Tuning a minibinder against a bacterial IrrE-like domain

The target was a bacterial IrrE N-terminal-like domain-containing protein, possibly just one domain of it, and the starting design was an 89-residue helical minibinder. Nothing here was measured: every structure and outcome is a prediction.

Target sequence: MTFYSKDSRPQLTFSEINKICEKWVKKLQLEDLSIYFNYIEEPYNKEMGRPAFLRWIHEDQEWEICLYQLVDKKTVIHELGHIYLANTDLP

Starting design: PSFRRIINFLAEAWDALMEADDEDDGEDISDLLGDDYEEIAEALSSMSPEERRELVRFVRELIDNAEDEEEKSRLEGAMIMLHIILRNQ

A model of the two together, with the target as the first chain:
Amino acid sequence: MTFYSKDSRPQLTFSEINKICEKWVKKLQLEDLSIYFNYIEEPYNKEMGRPAFLRWIHEDQEWEICLYQLVDKKTVIHELGHIYLANTDLP
Amino acid sequence: PSFRRIINFLAEAWDALMEADDEDDGEDISDLLGDDYEEIAEALSSMSPEERRELVRFVRELIDNAEDEEEKSRLEGAMIMLHIILRNQ
Repeated sequence: MTFYSKDSRPQLTFSEINKICEKWVKKLQLEDLSIYFNYIEEPYNKEMGRPAFLRWIHEDQEWEICLYQLVDKKTVIHELGHIYLANTDLP
Repeated sequence: PSFRRIINFLAEAWDALMEADDEDDGEDISDLLGDDYEEIAEALSSMSPEERRELVRFVRELIDNAEDEEEKSRLEGAMIMLHIILRNQ
């Protein structure tokens, strides 16, 4: 299990997460999708598995990125990558 | 280039892309990754649809058999990068 980099331990602020997502949504051509964040107040530990995960929200037709505390930039980008793969028409 | 060489390059490219400062002149991935990028991109563009499916299946199998979450995440990055490149061809 990775507690990713850990070099910077400050949790990403909501503003920082929004900036990362705005940039990477454009890079991955996901502008037409609705993507929301759910901050889970529990700190991540290895027994929980991944430090982030993805949900499709039927009712609202939205992707929800669920983040534990102490996630880094790469974790956020990685979840956007999973949304990309779910929406590509490539094999 | 072998499938493993392609996959390792794609994993490194994805990691580099995530770490890169995206200034306007820095958006060109080929400048960051040098001659190996052109070689790998050309190899991918030369693949038949069957070869592309085989490569994707190979990466999927590596992901499914990964030893730990760190290796799995690395291989998933390679898969994402692979799809980005194939979509742009």

The binder sat on the target mainly through two helices. On helix 1, Trp14, Leu17 and Met18 covered the target's Trp24 and Ile77, while Asp15 and Glu19 formed salt bridges with its Lys74. On helix 5, Glu76 hydrogen-bonded to the target's His78 and His82, and Met79, Ile80, His83, Ile84 and Leu86 lay along a largely nonpolar stretch including its Leu28, Gly81, Tyr84, Leu85 and Leu90. The binder's Arg87 reached the target's Gln29 and Tyr84.

Each design below made several changes to the parent, the best binder up to that point.

1. Ala20→Tyr + Met79→Tyr + Ile80→Phe scored level with the parent, which was kept. On helix 5, Phe80 extended its reach to the target's His78 and His82, and Tyr79 hydrogen-bonded to the target's Pro91 backbone. Tyr20 found no lasting partner. The binder's Glu76 lost its hydrogen bond to His82, so gains and losses may have cancelled.

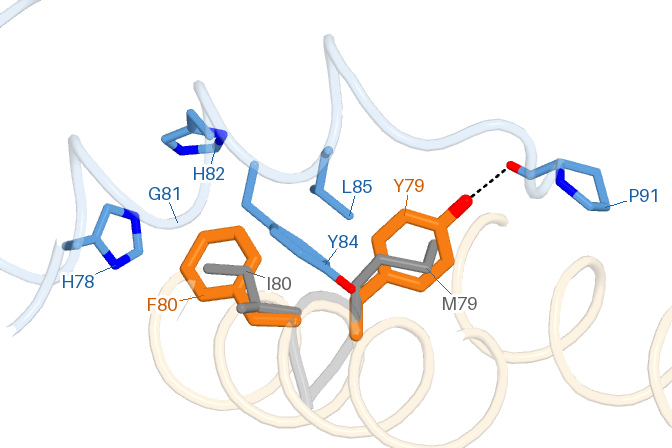
Ile80→Phe and Met79→Tyr near the target's His78, His82, Leu85 and Pro91, with old side chains gray, new ones orange and target residues blue. Only one of the repeated predictions is pictured each time, with dashes for its possible hydrogen bonds; the description keeps to bonds found in a majority of the models.

2. Asp22→Asn + Gly26→Asn + His83→Lys + Ile84→Val came out behind in the prediction. Asn22 and Lys83 gained hydrogen bonds to the target's Lys73 and Thr88, respectively. But Lys83 let go of the target's Leu85, and Val84, a carbon shorter than isoleucine, no longer reached its Leu28. The new polar contacts perhaps could not repay the lost hydrophobic ones.

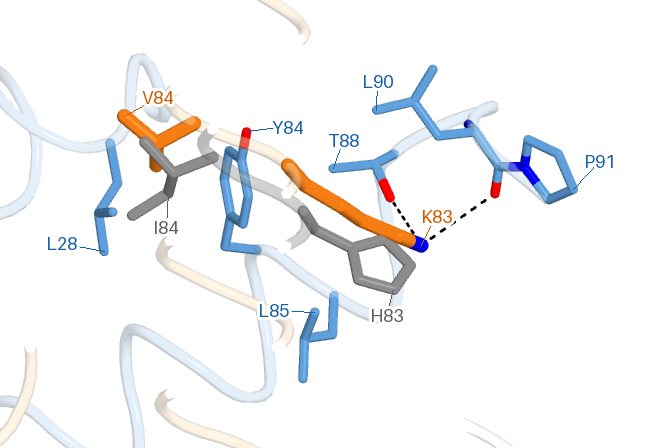
His83→Lys and Ile84→Val beside the target's Leu28, Tyr84, Leu85 and Thr88.

3. Glu19→Asp + Glu70→Ser + Glu76→Ala + Ile80→Met was a poorer predicted binder. Asp19 kept the salt bridge to the target's Lys74, and Met80 added contact with its Leu28 and Tyr84. Ala76, however, could not hydrogen-bond to the target's His78 and His82, which seems the likeliest cost.

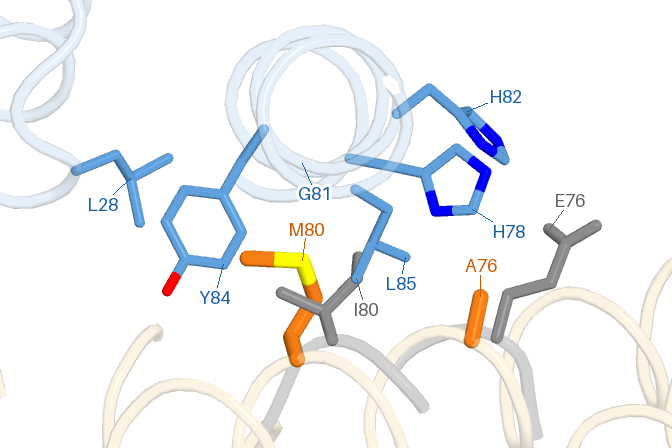
Ile80→Met and Glu76→Ala with the target's Leu28, His78, His82 and Tyr84.

4. Val56→Leu + Met79→Gly + Arg87→Trp had a large negative predicted effect. Trp87 gave up arginine's hydrogen bond to the target's Gln29 and its contact with Tyr84, merely brushing Leu90. Gly79 left the target's Leu85 less covered, and glycine also tends to destabilize helices.

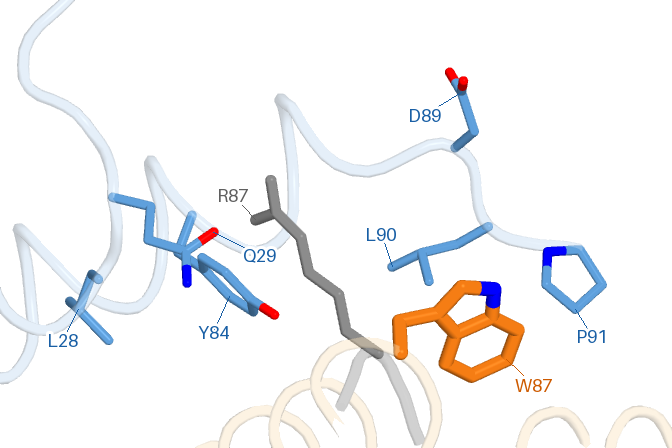
Arg87→Trp among the target's Gln29, Tyr84 and Leu90.

5. Asp15→Glu + Arg52→Leu + Ser73→Thr + Met79→Leu came out ahead in the prediction and became the parent. Thr73, with its extra methyl group, rested against the target's His78, which serine had only grazed. Glu15 and Leu79 preserved contacts with the target's Lys74 and Leu85, while Leu52 had no regular partner. Elsewhere, the binder's Met18 reached the target's Trp24, and its Val56 and Arg60 replaced Arg53 at Pro91. A snugger fit may explain the gain, though no change was tested alone.

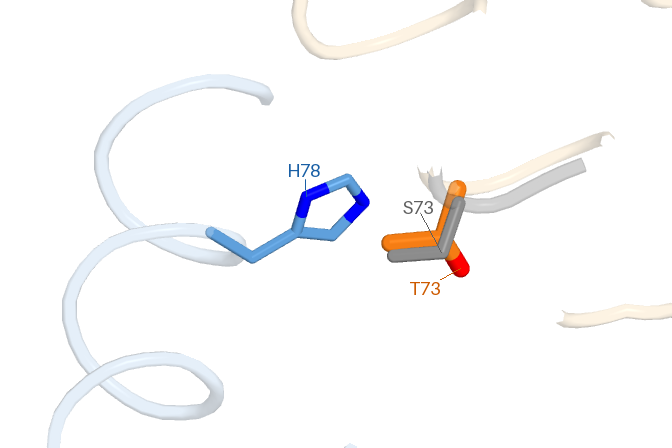
Ser73→Thr next to the target's His78.

6. Asp21→Trp + Leu79→Gly + Arg87→Gln scored below the new parent. Trp21 lay against the target's Trp24 and Lys27, but Gly79 nearly lost hold of its Leu85, and the shorter, neutral Gln87 missed its Gln29. Added surface on helix 1 apparently did not offset the losses on helix 5.

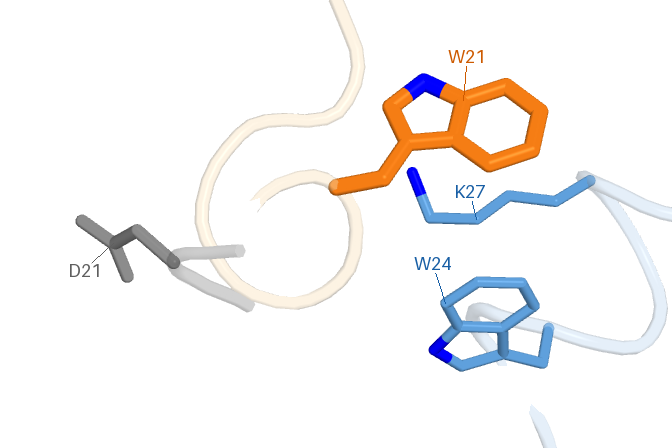
Asp21→Trp by the target's Trp24 and Lys27, with the old binder laid onto the new pose.

7. Asp24→Tyr + Ile80→Lys + Leu86→Met + Arg87→Ile fell far behind in the prediction, and the binder could not be placed reliably. The parent's contacts suggest why. Lys80 put a charge where isoleucine had covered the target's Gly81 and Leu85. Tyr24 could not keep aspartate's salt bridge to the target's Lys23, nor Ile87 arginine's hydrogen bond to its Gln29.

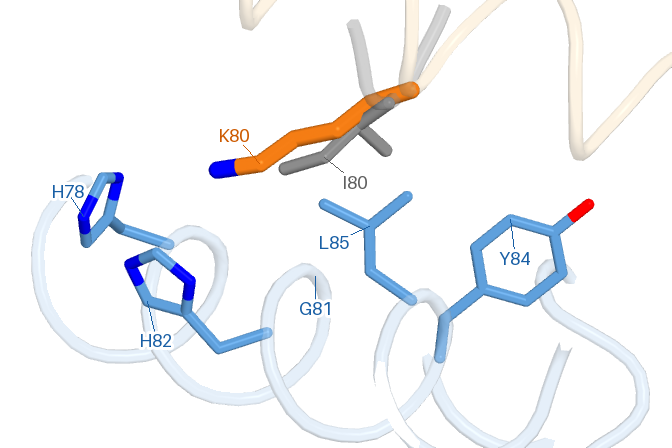
Ile80→Lys with the target's Gly81, Tyr84 and Leu85.

8. Trp14→Tyr + Glu15→Tyr + Met18→Trp + Ile80→Trp scored far below the parent, leaving the binding arrangement uncertain. These changes disturbed the hydrophobic patches on both helices and removed a charge paired with the target's Lys74. Crowding is plausible, but there were no dependable contacts to confirm it.

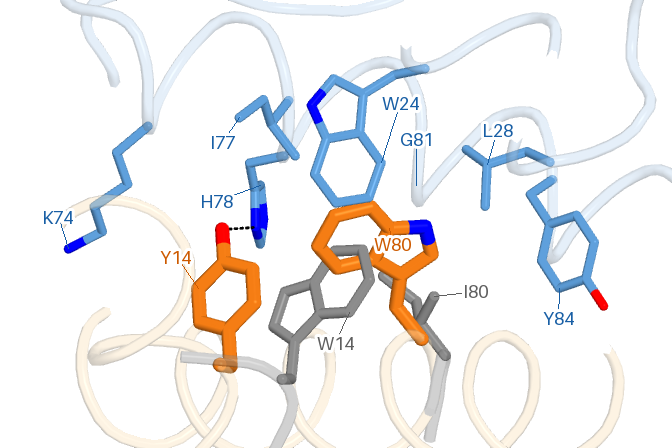
Ile80→Trp and Trp14→Tyr near the target's Trp24, Ile77 and Gly81.

9. Glu19→Lys + Glu76→Lys + Arg87→Lys was a much poorer predicted binder. Two charge reversals broke salt bridges, from position 19 to the target's Lys74 and from position 76 to its Arg50. Lys76 also lost the hydrogen bonds to the target's histidines, and Lys87 only skimmed its Gln29 and Tyr84. Positive charge probably suits the area around Arg50 badly.

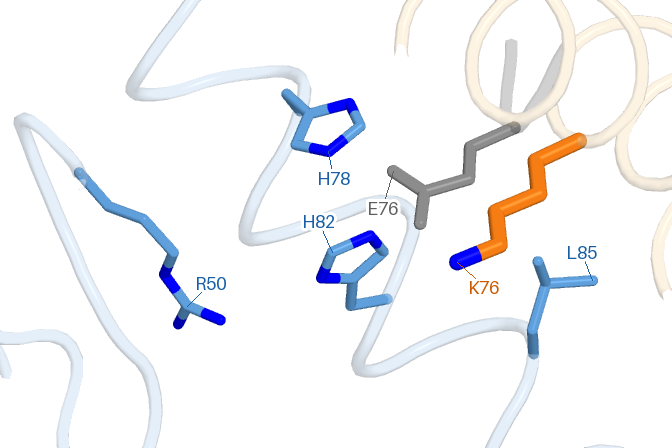
Glu76→Lys beside the target's Arg50, His78 and His82.

10. For Glu19→Gln + Ile80→Leu + Leu86→Glu, the predicted effect was strongly negative. Neutral Gln19 lost the salt bridge to the target's Lys74, and Glu86 set a charge against its nonpolar Leu90. Leu80 kept isoleucine's partners and added the target's Tyr84, but the binder's Ile84 slipped off Leu28. The contacts do not single out a cause for so large a drop.

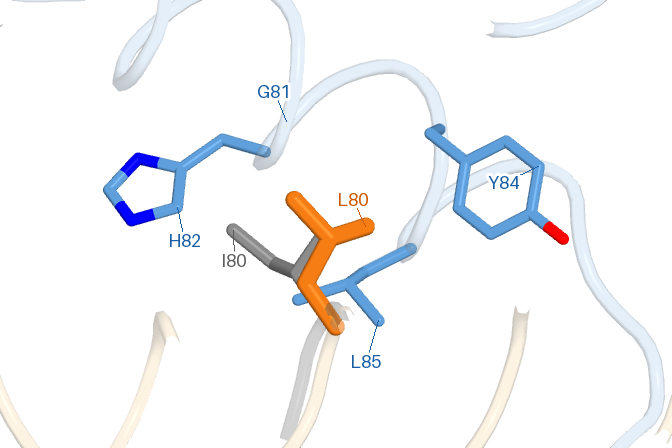
Ile80→Leu with the target's Gly81, Tyr84 and Leu85.

11. Asp25→Ser + Gly77→Asn + His83→Ala was a better predicted binder and took over as parent. Asn77 hydrogen-bonded to the target's His78, where glycine had offered nothing. Ala83 shed histidine's hydrogen bonds but nestled against the target's Tyr84 and Leu90, perhaps letting helix 5 settle more comfortably. Ser25, in a loop, made no lasting contact. The binder's Asp21 gained a salt bridge to the target's Lys23, and its Leu52 and Arg53 met Pro91. Its Glu19 parted from the target's Lys74, so that pairing appears dispensable.

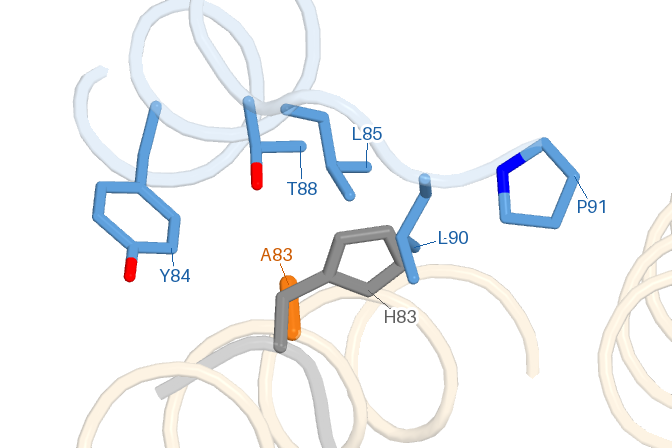
His83→Ala among the target's Tyr84, Leu85, Thr88 and Leu90.

12. Leu17→Arg + Ile80→Tyr + Ala83→Ile + Leu86→Phe scored well below this parent. Tyr80 and Ile83 both touched more of the target, with Tyr80 hydrogen-bonding to the backbone of its His78 and His82. However, Arg17 brought a positive charge close to the target's Lys27, and the binder's Glu69 and Thr73 lost contacts with its Arg50. Repulsion or a displaced helix may have outweighed the extra surface.

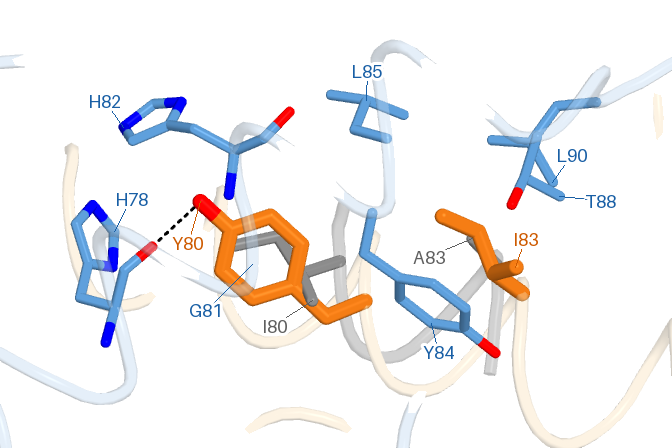
Ile80→Tyr and Ala83→Ile near the target's His78, His82, Leu85 and Thr88.

13. With Ala83→Lys + Ile84→Val + Arg87→Asn, the predicted effect was negative. Lys83 reached the target's Thr88, but Val84 again fell short of its Leu28. Asn87 hydrogen-bonded to the target's Tyr84 in place of Gln29. The shorter side chains at 84 and 87 probably loosened this end of helix 5.

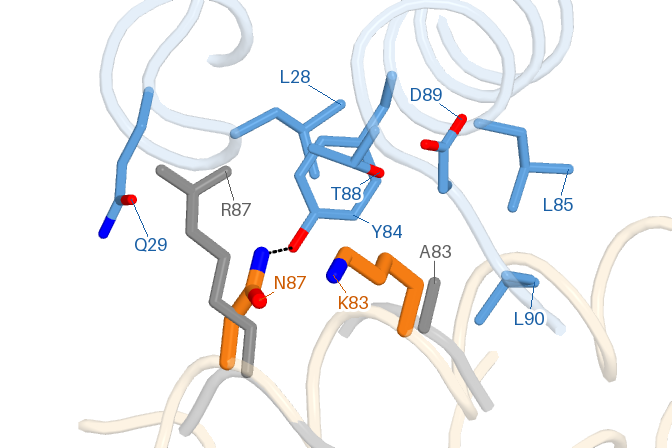
Ala83→Lys and Arg87→Asn with the target's Gln29, Tyr84 and Thr88.

14. Asp21→Pro + Asp22→Asn + Ile80→Val came out behind in the prediction. Val80 retained isoleucine's partners, which points toward helix 1 as the cause. There, both aspartates had formed salt bridges with the target's Lys73, and Asp21 had also engaged its Lys23 and Trp24. Neither neutral replacement held on to the target.

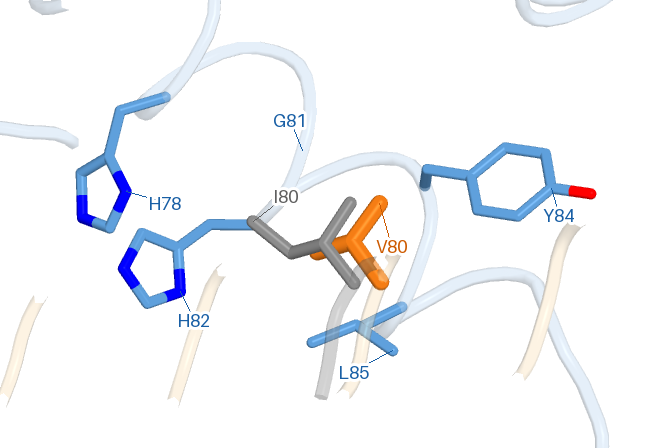
Ile80→Val beside the target's Gly81 and Leu85.

15. Leu52→Asn + Glu76→Lys + Arg87→Lys was a far poorer predicted binder. Lys87 kept the hydrogen bond to the target's Gln29 but left its Tyr84, and Asn52 drew back from its Pro91. Lys76 again lost glutamate's polar bonds, and the binder's Glu69 also separated from the target's Arg50, suggesting wider damage to that charged cluster.

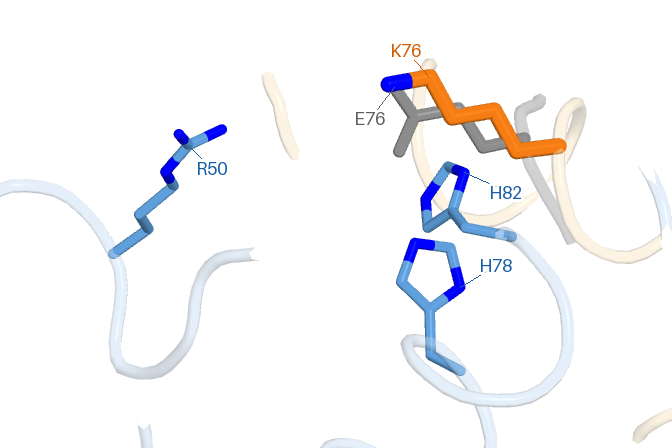
Glu76→Lys facing the target's Arg50, His78 and His82.

16. Glu15→Trp + Arg53→Trp + Glu76→Trp landed far behind in the prediction. All three tryptophans touched the target, at its Lys74, Pro91 and histidine pair, respectively. Yet the salt bridges to Lys74 and Arg50 were gone, as were the hydrogen bonds from position 76. Aromatic bulk seemed a poor substitute for matched charge.

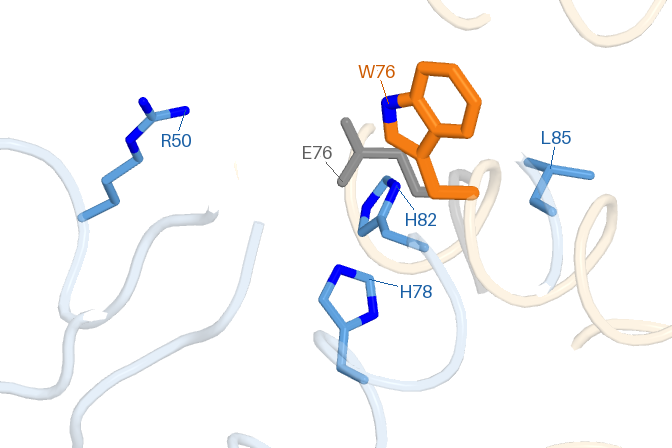
Glu76→Trp with the target's Arg50, His78, His82 and Leu85.

17. Asp21→His + Glu69→His + Glu76→Ser + Ile84→Ala had a strongly negative predicted effect. His21 hydrogen-bonded to the target's Lys27 but lost the salt bridges to its Lys23 and Lys73. His69 and Ser76 left the target's Arg50 without either acidic partner, and Ala84 was too small to reach its Leu28. These losses probably added up.

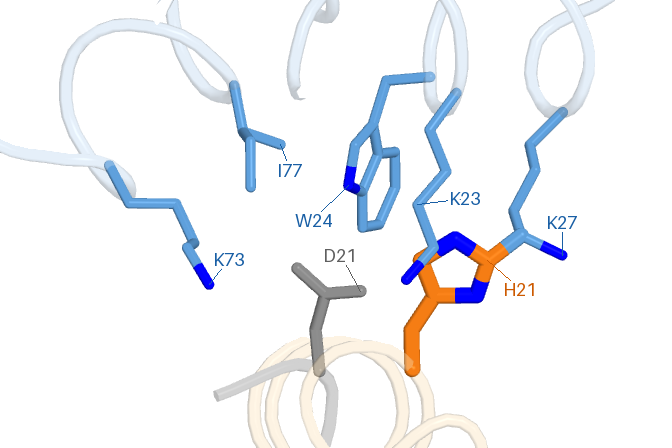
Asp21→His among the target's Lys23, Trp24, Lys27 and Lys73.

18. Met18→Trp + Arg53→Val + Glu76→Asp scored far below the parent. Asp76 kept the charge but, being shorter, lost the bonds to the target's Arg50 and His78 while retaining the one to His82. Trp18 touched the target's Lys74 but not Trp24 or Ile77, both of which flexible methionine had reached. Val53 stayed on the target's Pro91, so poor fit at 18 and 76 is the likelier explanation.

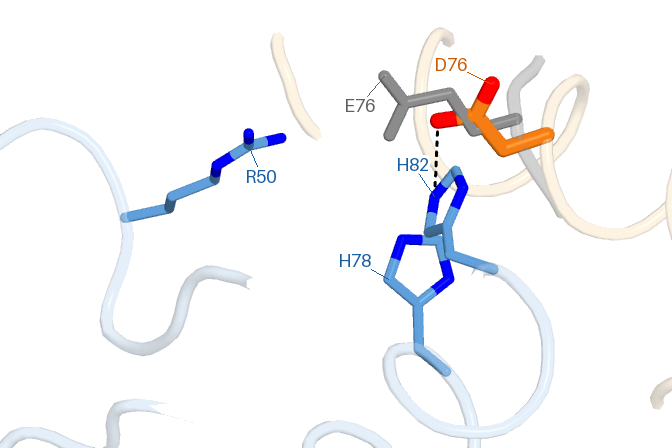
Glu76→Asp next to the target's Arg50, His78 and His82.

19. Glu15→Met + Leu17→Pro + Leu52→Ile was a much poorer predicted binder. Met15 touched the target's Lys74 without a salt bridge, Pro17 left its Trp24, and Ile52 left its Pro91. Proline may have distorted helix 1, since the binder's Asp21 and Asp22 also lost contacts.

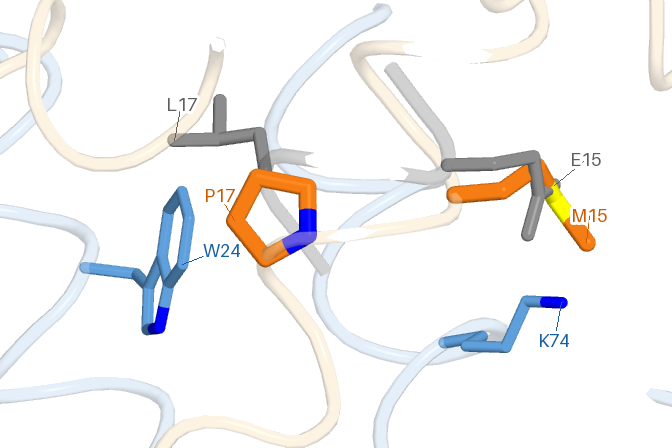
Glu15→Met and Leu17→Pro near the target's Trp24 and Lys74.

The best overall was design 11, a far better predicted binder than the start, with a confidently modelled interface. It carried Asp15→Glu + Arg52→Leu + Ser73→Thr + Met79→Leu from design 5, together with Asp25→Ser + Gly77→Asn + His83→Ala.

Final design: PSFRRIINFLAEAWEALMEADDEDSGEDISDLLGDDYEEIAEALSSMSPEELRELVRFVRELIDNAEDEEEKTRLENALIMLAIILRNQ

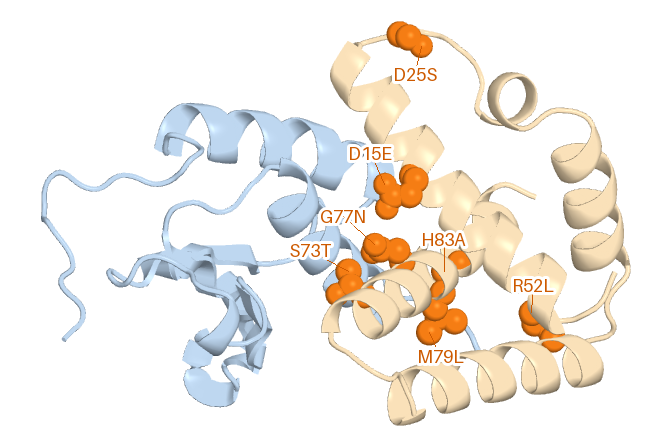
The final complex, with the target pale blue, the binder pale orange and side chains that differ from the start as orange spheres.

Because changes came in groups, the preferences at individual positions are inferences. On helix 1, the predictions favor hydrophobic Trp14, Leu17 and Met18 over the target's Trp24 and Ile77, flanked by acids at 15, 21 and 22 for its Lys74, Lys23 and Lys73. On helix 4, Leu52, Arg53 and Val56 cover the target's Pro91.

On helix 5, they favor glutamate at 76, which has both the charge and the length to link the target's Arg50, His78 and His82, supported by Glu69, Thr73 and Asn77. Further along, the target's nonpolar stretch suits Leu79, Ile80, a small Ala83 and a full-length Ile84, though one design tolerated Tyr79 with Phe80. Arginine at 87 spans the target's Gln29 and Tyr84. The predictions argue against removing or reversing the paired charges, putting charge into the hydrophobic patches, placing proline or glycine at helical contact positions, and adding bulk just to touch more of the target.